Side-chain swaps in a minibinder against a Levilactobacillus regulator

The target was a helix-turn-helix transcriptional regulator from Levilactobacillus, or possibly one domain of it.

Target sequence: MDIVKSEVKTMITKSKLKVRSSRALKHQIAMAGLTTKRLAESVDITASYASNIINGKANPGPTTALKIALELSKRLNENMGVNDIFFDVAVKKNATLNFIEPEEVS

Starting minibinder, 76 residues: SRPESAREILNYHLAALQRLARRSPRAFRRFARRSDEEGAELFERAYRRAGGDLRRAADVLVRELEAEAEDEDEDD

Co-folded model of the target and the binder:
């Protein structure tokens, strides 16, 4: 057992969701007929926060990430989920480096 | 072990919220006003009520949030 007792809440609140590709997301937003400002309005966040998310400068939690994915999915008439636009920072690092997140070096 | 990995937990949580948003946009909007911490607490509670089964936890969460938003009782 490598995880503390209340891991469900912890895993969700510790989840940082980073944009897979800023360029791809900007393209999808444009294809959806949205500006950054209009996207932000649609998902109830500030335009500044939306811009930071799109450029990979802010890592939203699951609810905000999902609201973005759902808005784009609706407007593009595509079946998109959070994992198509974002990745969990901890999981992506492991996949990129072919490492499982170590609890200790040795 | 494997069912409680961060990726799997997050996936079931997001799947539940996506299902909620499709079935009851009002319930999802009400949920989305909460912080991620508050939302995570609700899923953890659903997980415990589901006996540690993530799929059932997702079902429980959706039902509870729909009932809360509609102010209806599932216990007819």
């Amino acid at each position: 057992m490598d995880i503390v007792k209340s891991e469900v809440k912890t895993m969700i609140t510790k989840s940082k969701l980073k944009v897979r590709s800023s360029r791809a997301l900007k393209h999808q937003i444009a294809m959806a007929g949205l500006t950054t400002k209009r996207l932000a309005e649609s998902v109830d966040i500030t335009a500044s926060y939306a811009s930071n998310i799109i450029n990979g400068k802010a890592n939203p939690g699951p609810t905000t990430a999902l609201k973005i994915a759902l808005e784009l999915s609706k407007r593009l008439n595509e079946n998109m989920g959070v994992n198509d636009i974002f990745f969990d920072v901890a999981v992506k690092k492991n996949a990129t480096l072919n490492f499982i997140e170590p609890e200790e070096v040795s | 072990s494997r069912p409680e990995s961060a990726r799997e937990i997050l996936n079931y949580h997001l799947a539940a919220l996506q299902r909620l948003a499709r079935r009851s946009p009002r319930a999802f909007r009400r949920f989305a006003r909460r912080s991620d911490e508050e939302g995570a607490e609700l899923f953890e509670r659903a997980y415990r009520r589901a006996g540690g089964d993530l799929r059932r936890a997702a079902d429980v969460l959706v039902r509870e949030l729909e009932a809360e938003a509609e102010d209806e009782d599932e216990d007819d």

The target site included a helix bearing Val8, Lys9, Met11 and Ile12, a second helical stretch from Pro62 to Leu70, and nearby Val82 and Asp88. The binder approached it with three helices. Every effect on binding described here, like every structure, came from calculation rather than experiment. Each variant was built from and compared with the working design, the best one so far.

The swap E4D, in binder helix 1, was predicted to be harmless but no help. Neither acidic side chain held a steady contact with the target, and Glu4 stayed.

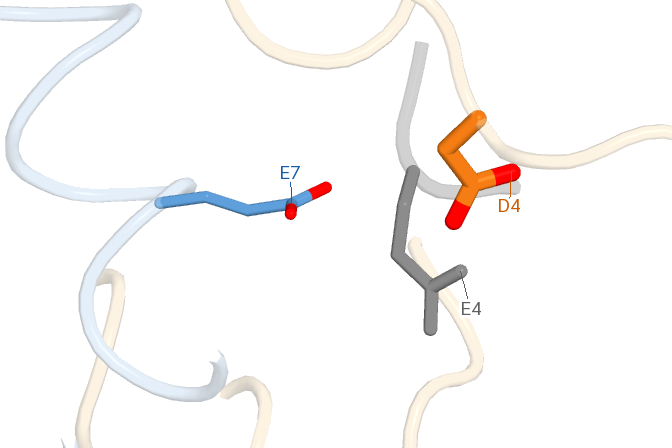
E4D near target Glu7, with the old side chain gray, the new one orange and target residues blue. Dashes in these pictures mark polar contacts in a single prediction; the text goes by what most predictions agree on, which may be fewer bonds.

A40G, in helix 3, was predicted to improve binding greatly. Binder Ala40 had rested against target Lys9 and Ile12, whereas glycine only grazed them and Val8. Binder Gln18 gained a hydrogen bond to the backbone of target Met80, while binder Phe43 left target Ile12. Glycine usually costs helix stability, but removing a methyl group may have relieved crowding here. This became the working design.

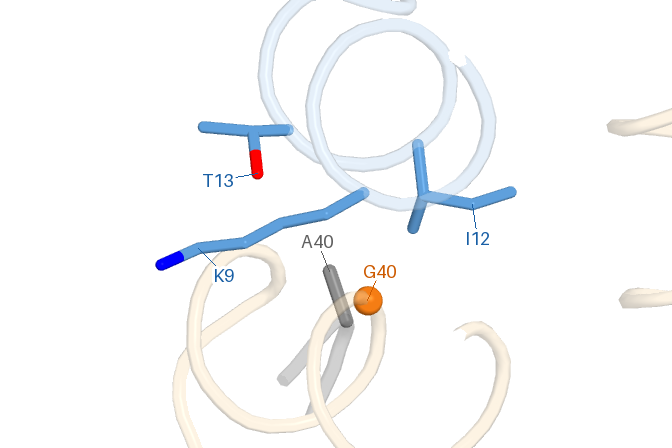
A40G beside target Lys9, Ile12 and Thr13.

The helix 3 pair D36F and E44Y was computed to be highly unfavorable and was dropped. Binder Asp36 had hydrogen-bonded to target Thr63, and binder Glu44 to the backbone of target Lys9. The variant could not be placed reliably, so its contacts were unknown and neither swap could be blamed alone.

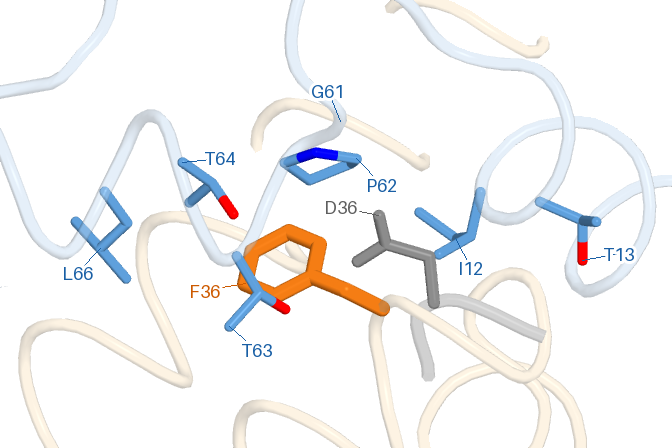
D36F, overlaid on the earlier design's pose, near target Gly61, Pro62, Thr63 and Thr64.

The calculation favored S5L in helix 1 combined with F28W in helix 2. Binder Ser5 had lacked a steady partner, but leucine reached target Met11. Tryptophan covered target Leu66, Lys67 and Leu70, as phenylalanine had. The binder shifted, bringing its Arg2 onto target Met11 and moving its His13 from target Ile12 to Pro62. Either larger side chain could have buried more nonpolar surface, and both were carried forward.

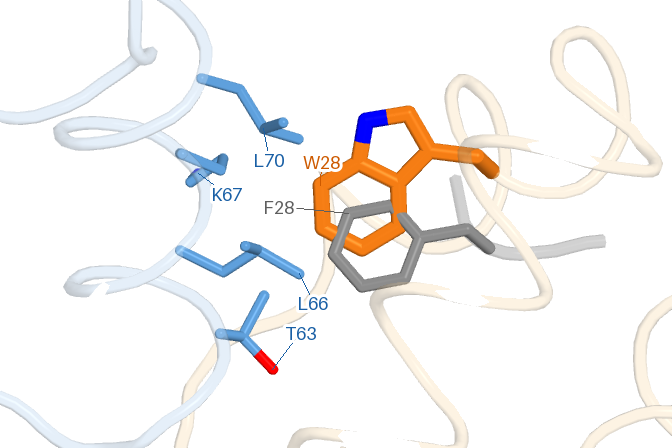
F28W against target Thr63, Leu66, Lys67 and Leu70.

D36L with E44D, in helix 3, was predicted to destabilize the complex severely. Binder Asp36 had been hydrogen-bonding to the backbone of target Gly61, Thr63 and Thr64, around the start of a helix, where exposed amide groups suit a carboxylate. Leucine cannot make such bonds and found no lasting contact. The shorter binder Asp44 only brushed target Lys9, where glutamate had lain against Lys9 and Ile12. Both losses may have mattered, and neither swap was kept.

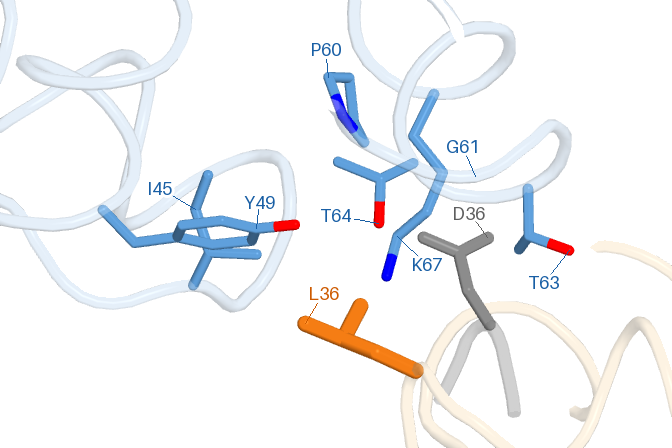
D36L near target Pro60, Gly61, Thr63 and Thr64.

Combining H13N in helix 1 with A32L in helix 2 was predicted to be very harmful. Binder His13 had met target Pro62, but asparagine met Ile12 instead. Binder Leu32 retained alanine's packing and backbone hydrogen bond with target Lys67. The binder moved, and its Leu10 lost target Leu17 and Asp88, a possible source of the penalty. The pair was set aside.

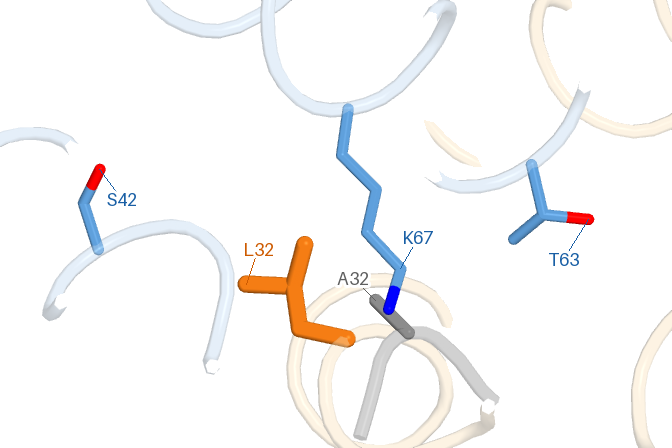
A32L beside target Ser42, Thr63 and Lys67.

W28F and A32S, both in helix 2, were together disfavored by the calculation. Binder position 28 still met target Leu66, Lys67 and Leu70, and position 32 still held Lys67, so the contacts did not explain the decline. A smaller ring or serine's weaker helix preference might have contributed. The working design kept Trp28 and Ala32.

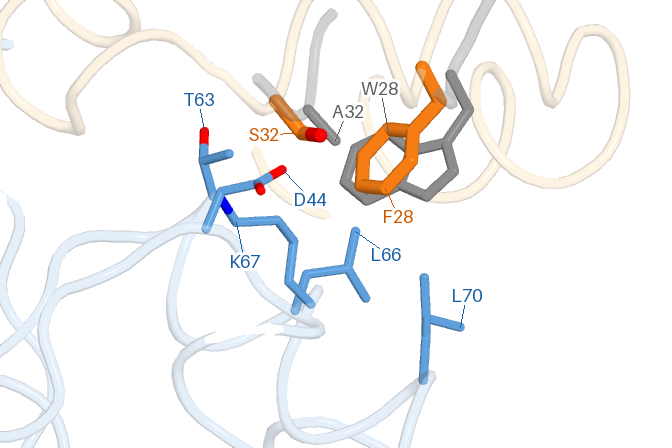
W28F and A32S with target Thr63, Leu66, Lys67 and Leu70.

R7K, in helix 1, left predicted binding essentially unchanged. Arginine had skimmed target Asp88 and Val91, while lysine settled against Asp88 with the same positive charge. The swap was not adopted.

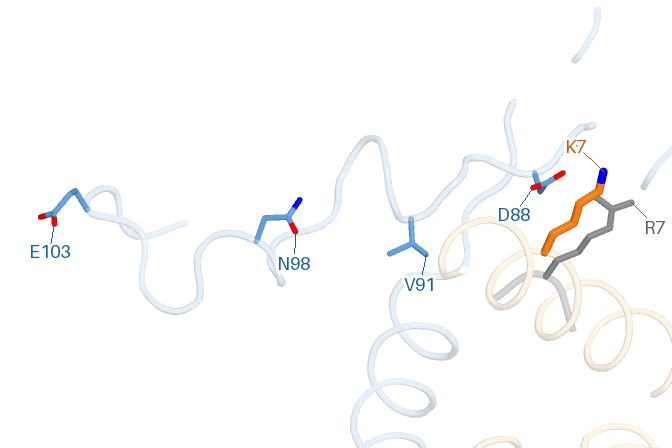
R7K near target Asp88 and Val91.

N11D, also in helix 1, was computed to be neutral. Asparagine had no regular partner and aspartate scarcely reached target Asn83, suggesting a peripheral position. The binder retained Asn11.

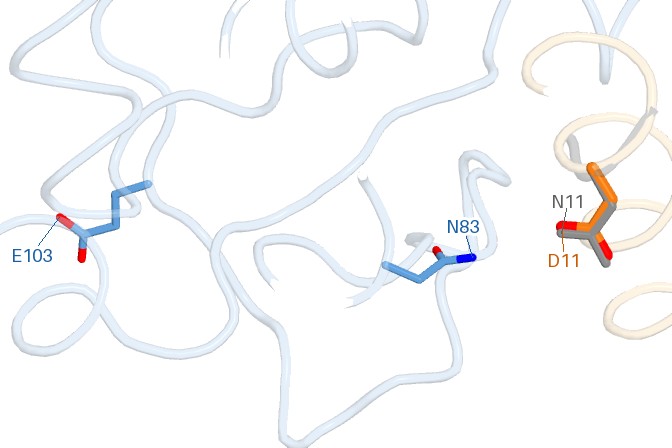
N11D near target Asn83 and Glu103.

On its own, H13L in helix 1 was predicted to impair binding sharply. Like asparagine earlier, leucine lay against target Ile12 rather than Pro62. In the shifted pose, binder Leu10 lost target Asp88 and binder Leu17 lost target Pro62 and Thr63, though binder Glu41 gained a salt bridge to target Lys9. Histidine's flat, polar ring may have helped seat the helix, and it stayed.

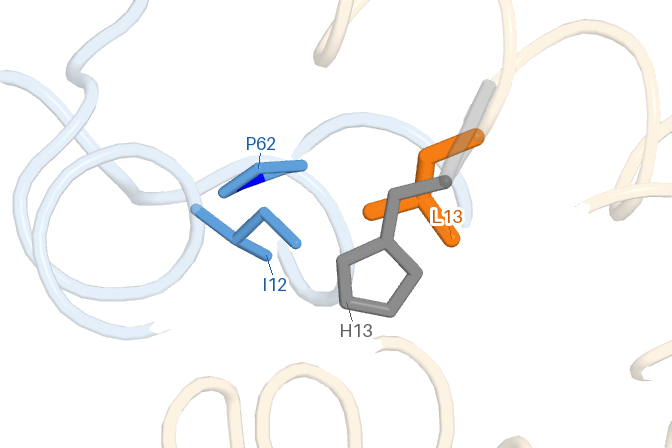
H13L with target Ile12 and Pro62.

The calculation strongly disfavored I9M in helix 1 paired with A32Q in helix 2. Both positions kept their target partners: Val8, Met11 and Ile12 for the first, and Lys67 for the second. The binder shifted, however, separating its Leu10 from target Leu17 and its Tyr47 from target Ile12. The longer, more flexible side chains perhaps fitted less snugly, and both were discarded.

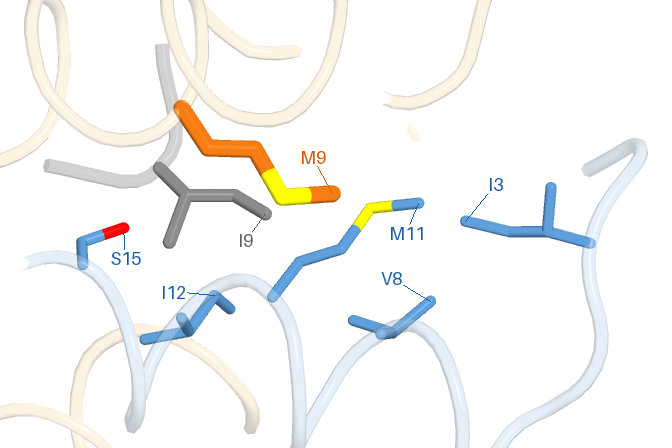
I9M among target Val8, Met11, Ile12 and Ser15.

F43I, in helix 3, was computed to be very unfavorable. Isoleucine still touched target Ile12, as the ring had, but the pose changed and binder Arg2, Leu5 and Ile9 all lost target Met11. A shorter, branched side chain apparently disturbed packing on another binder helix, so Phe43 remained.

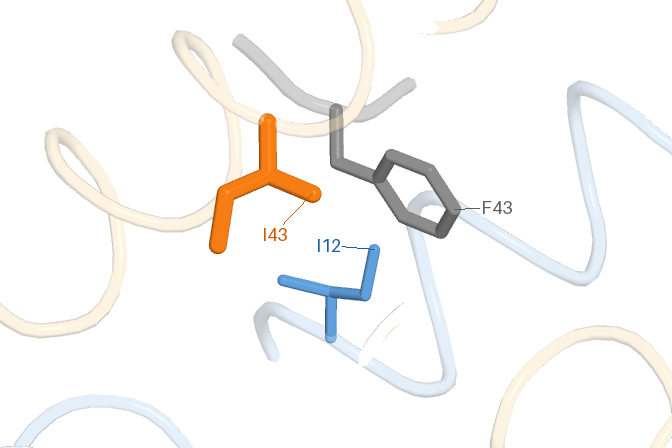
F43I against target Ile12.

R2Q together with L14D, in helix 1, was predicted to be highly harmful and was rejected. Binder Arg2 had formed a salt bridge with target Glu7 and leaned on Met11, while binder Leu14 had nestled against target Pro62 and Val82. No dependable pose emerged for the variant. A charge facing that nonpolar patch was a plausible cause, although it was not tested separately.

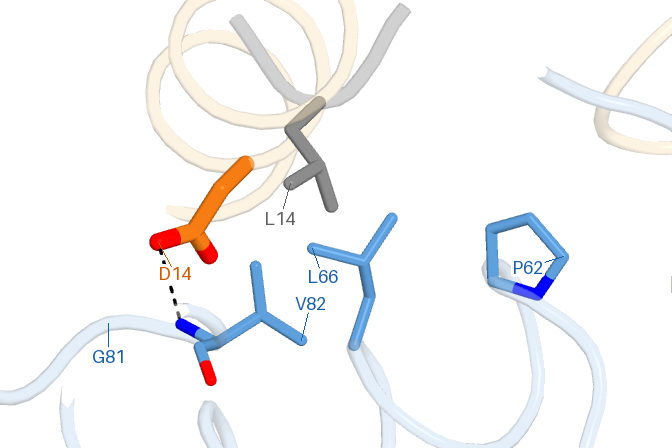
L14D near target Pro62, Leu66, Gly81 and Val82.

The helix 1 swaps P3T and N11Y made little difference to computed binding. Binder Pro3 had contacted target Asn94, whereas threonine only grazed Ala90. Binder Tyr11 just reached target Pro102, where asparagine had had no steady partner. Such marginal contacts probably counted for little, and the working design stood.

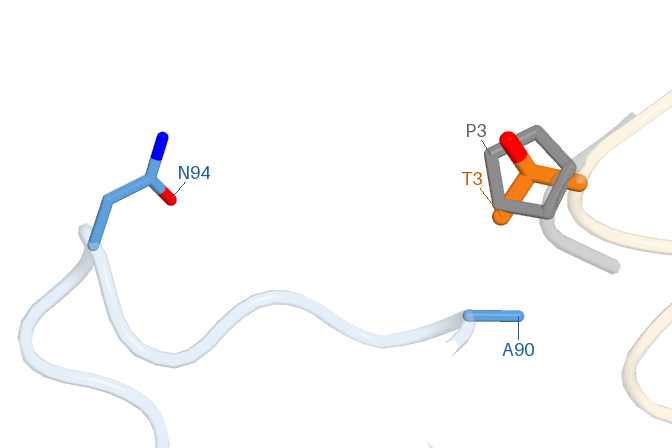
P3T near target Ala90 and Asn94.

F31L in helix 2 with E44F in helix 3 was predicted to stabilize the complex. Binder Leu31 touched target Thr63 more lightly than phenylalanine had, and binder Trp28 gained contact with that threonine. Binder Phe44 kept glutamate's partners, target Lys9 and Ile12, and its ring may have better suited the isoleucine and the lysine's hydrocarbon stem. The contributions could not be separated, and both swaps entered the working design.

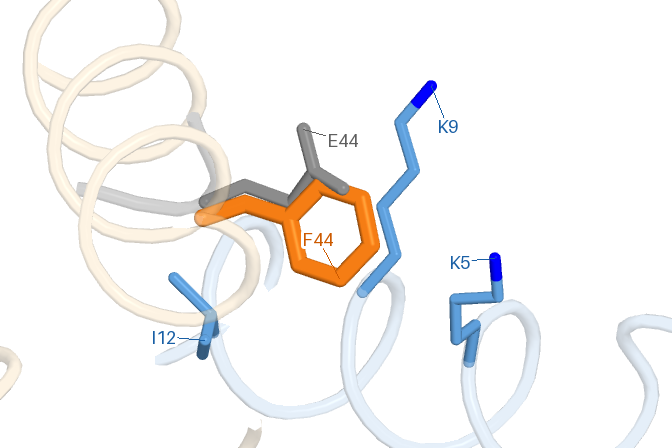
E44F beside target Lys5, Lys9 and Ile12.

R2H plus A21W, in helix 1, was predicted to be harmless, with no clear gain. Binder His2 gave up arginine's salt bridge to target Glu7 and lay against Ile3 and Met11. Binder Trp21 rested on target Leu70, which alanine had hardly reached. The effects may have cancelled or both been small, and neither swap was retained.

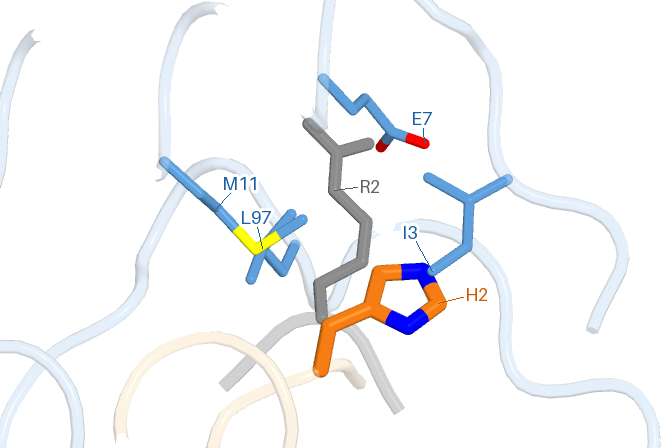
R2H with target Ile3, Glu7 and Met11.

The best design overall carried S5L, F28W, F31L, A40G and E44F. It had a confidently modelled interface and was predicted to bind far better than the start.

Final sequence: SRPELAREILNYHLAALQRLARRSPRAWRRLARRSDEEGGELFFRAYRRAGGDLRRAADVLVRELEAEAEDEDEDD

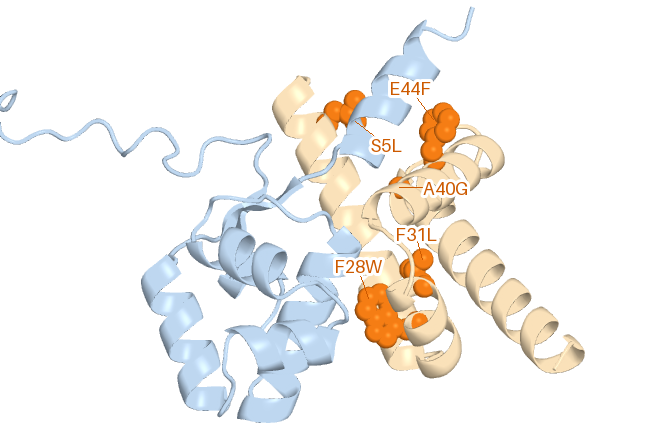
The whole final complex, with the target pale blue, the binder pale orange and side chains that differ from the start as orange spheres.

For this target, the predictions favored a largely nonpolar interface around a few polar anchors. Binder Leu5, Ile9, Phe43, Phe44 and Tyr47 covered the target helix bearing Val8, Met11 and Ile12, with glycine preferred over alanine at binder position 40. Binder Leu10, His13, Leu14 and Leu17 gathered around target Pro62, and the large ring of binder Trp28 spanned target Thr63, Leu66, Lys67 and Leu70. Binder Asp36 supplied a short carboxylate for the backbone of target Gly61, Thr63 and Thr64, while binder Ala32 held target Lys67 through a backbone hydrogen bond.

The clearest predicted liabilities, each tested alone, were leucine at binder position 13 and isoleucine at 43. Paired swaps argued less directly against hydrophobic residues at 36, a charge at 14, methionine at 9, aspartate at 44 and anything larger than alanine at 32. Binder positions 3, 4, 7 and 11 tolerated the swaps tried but offered no predicted gain.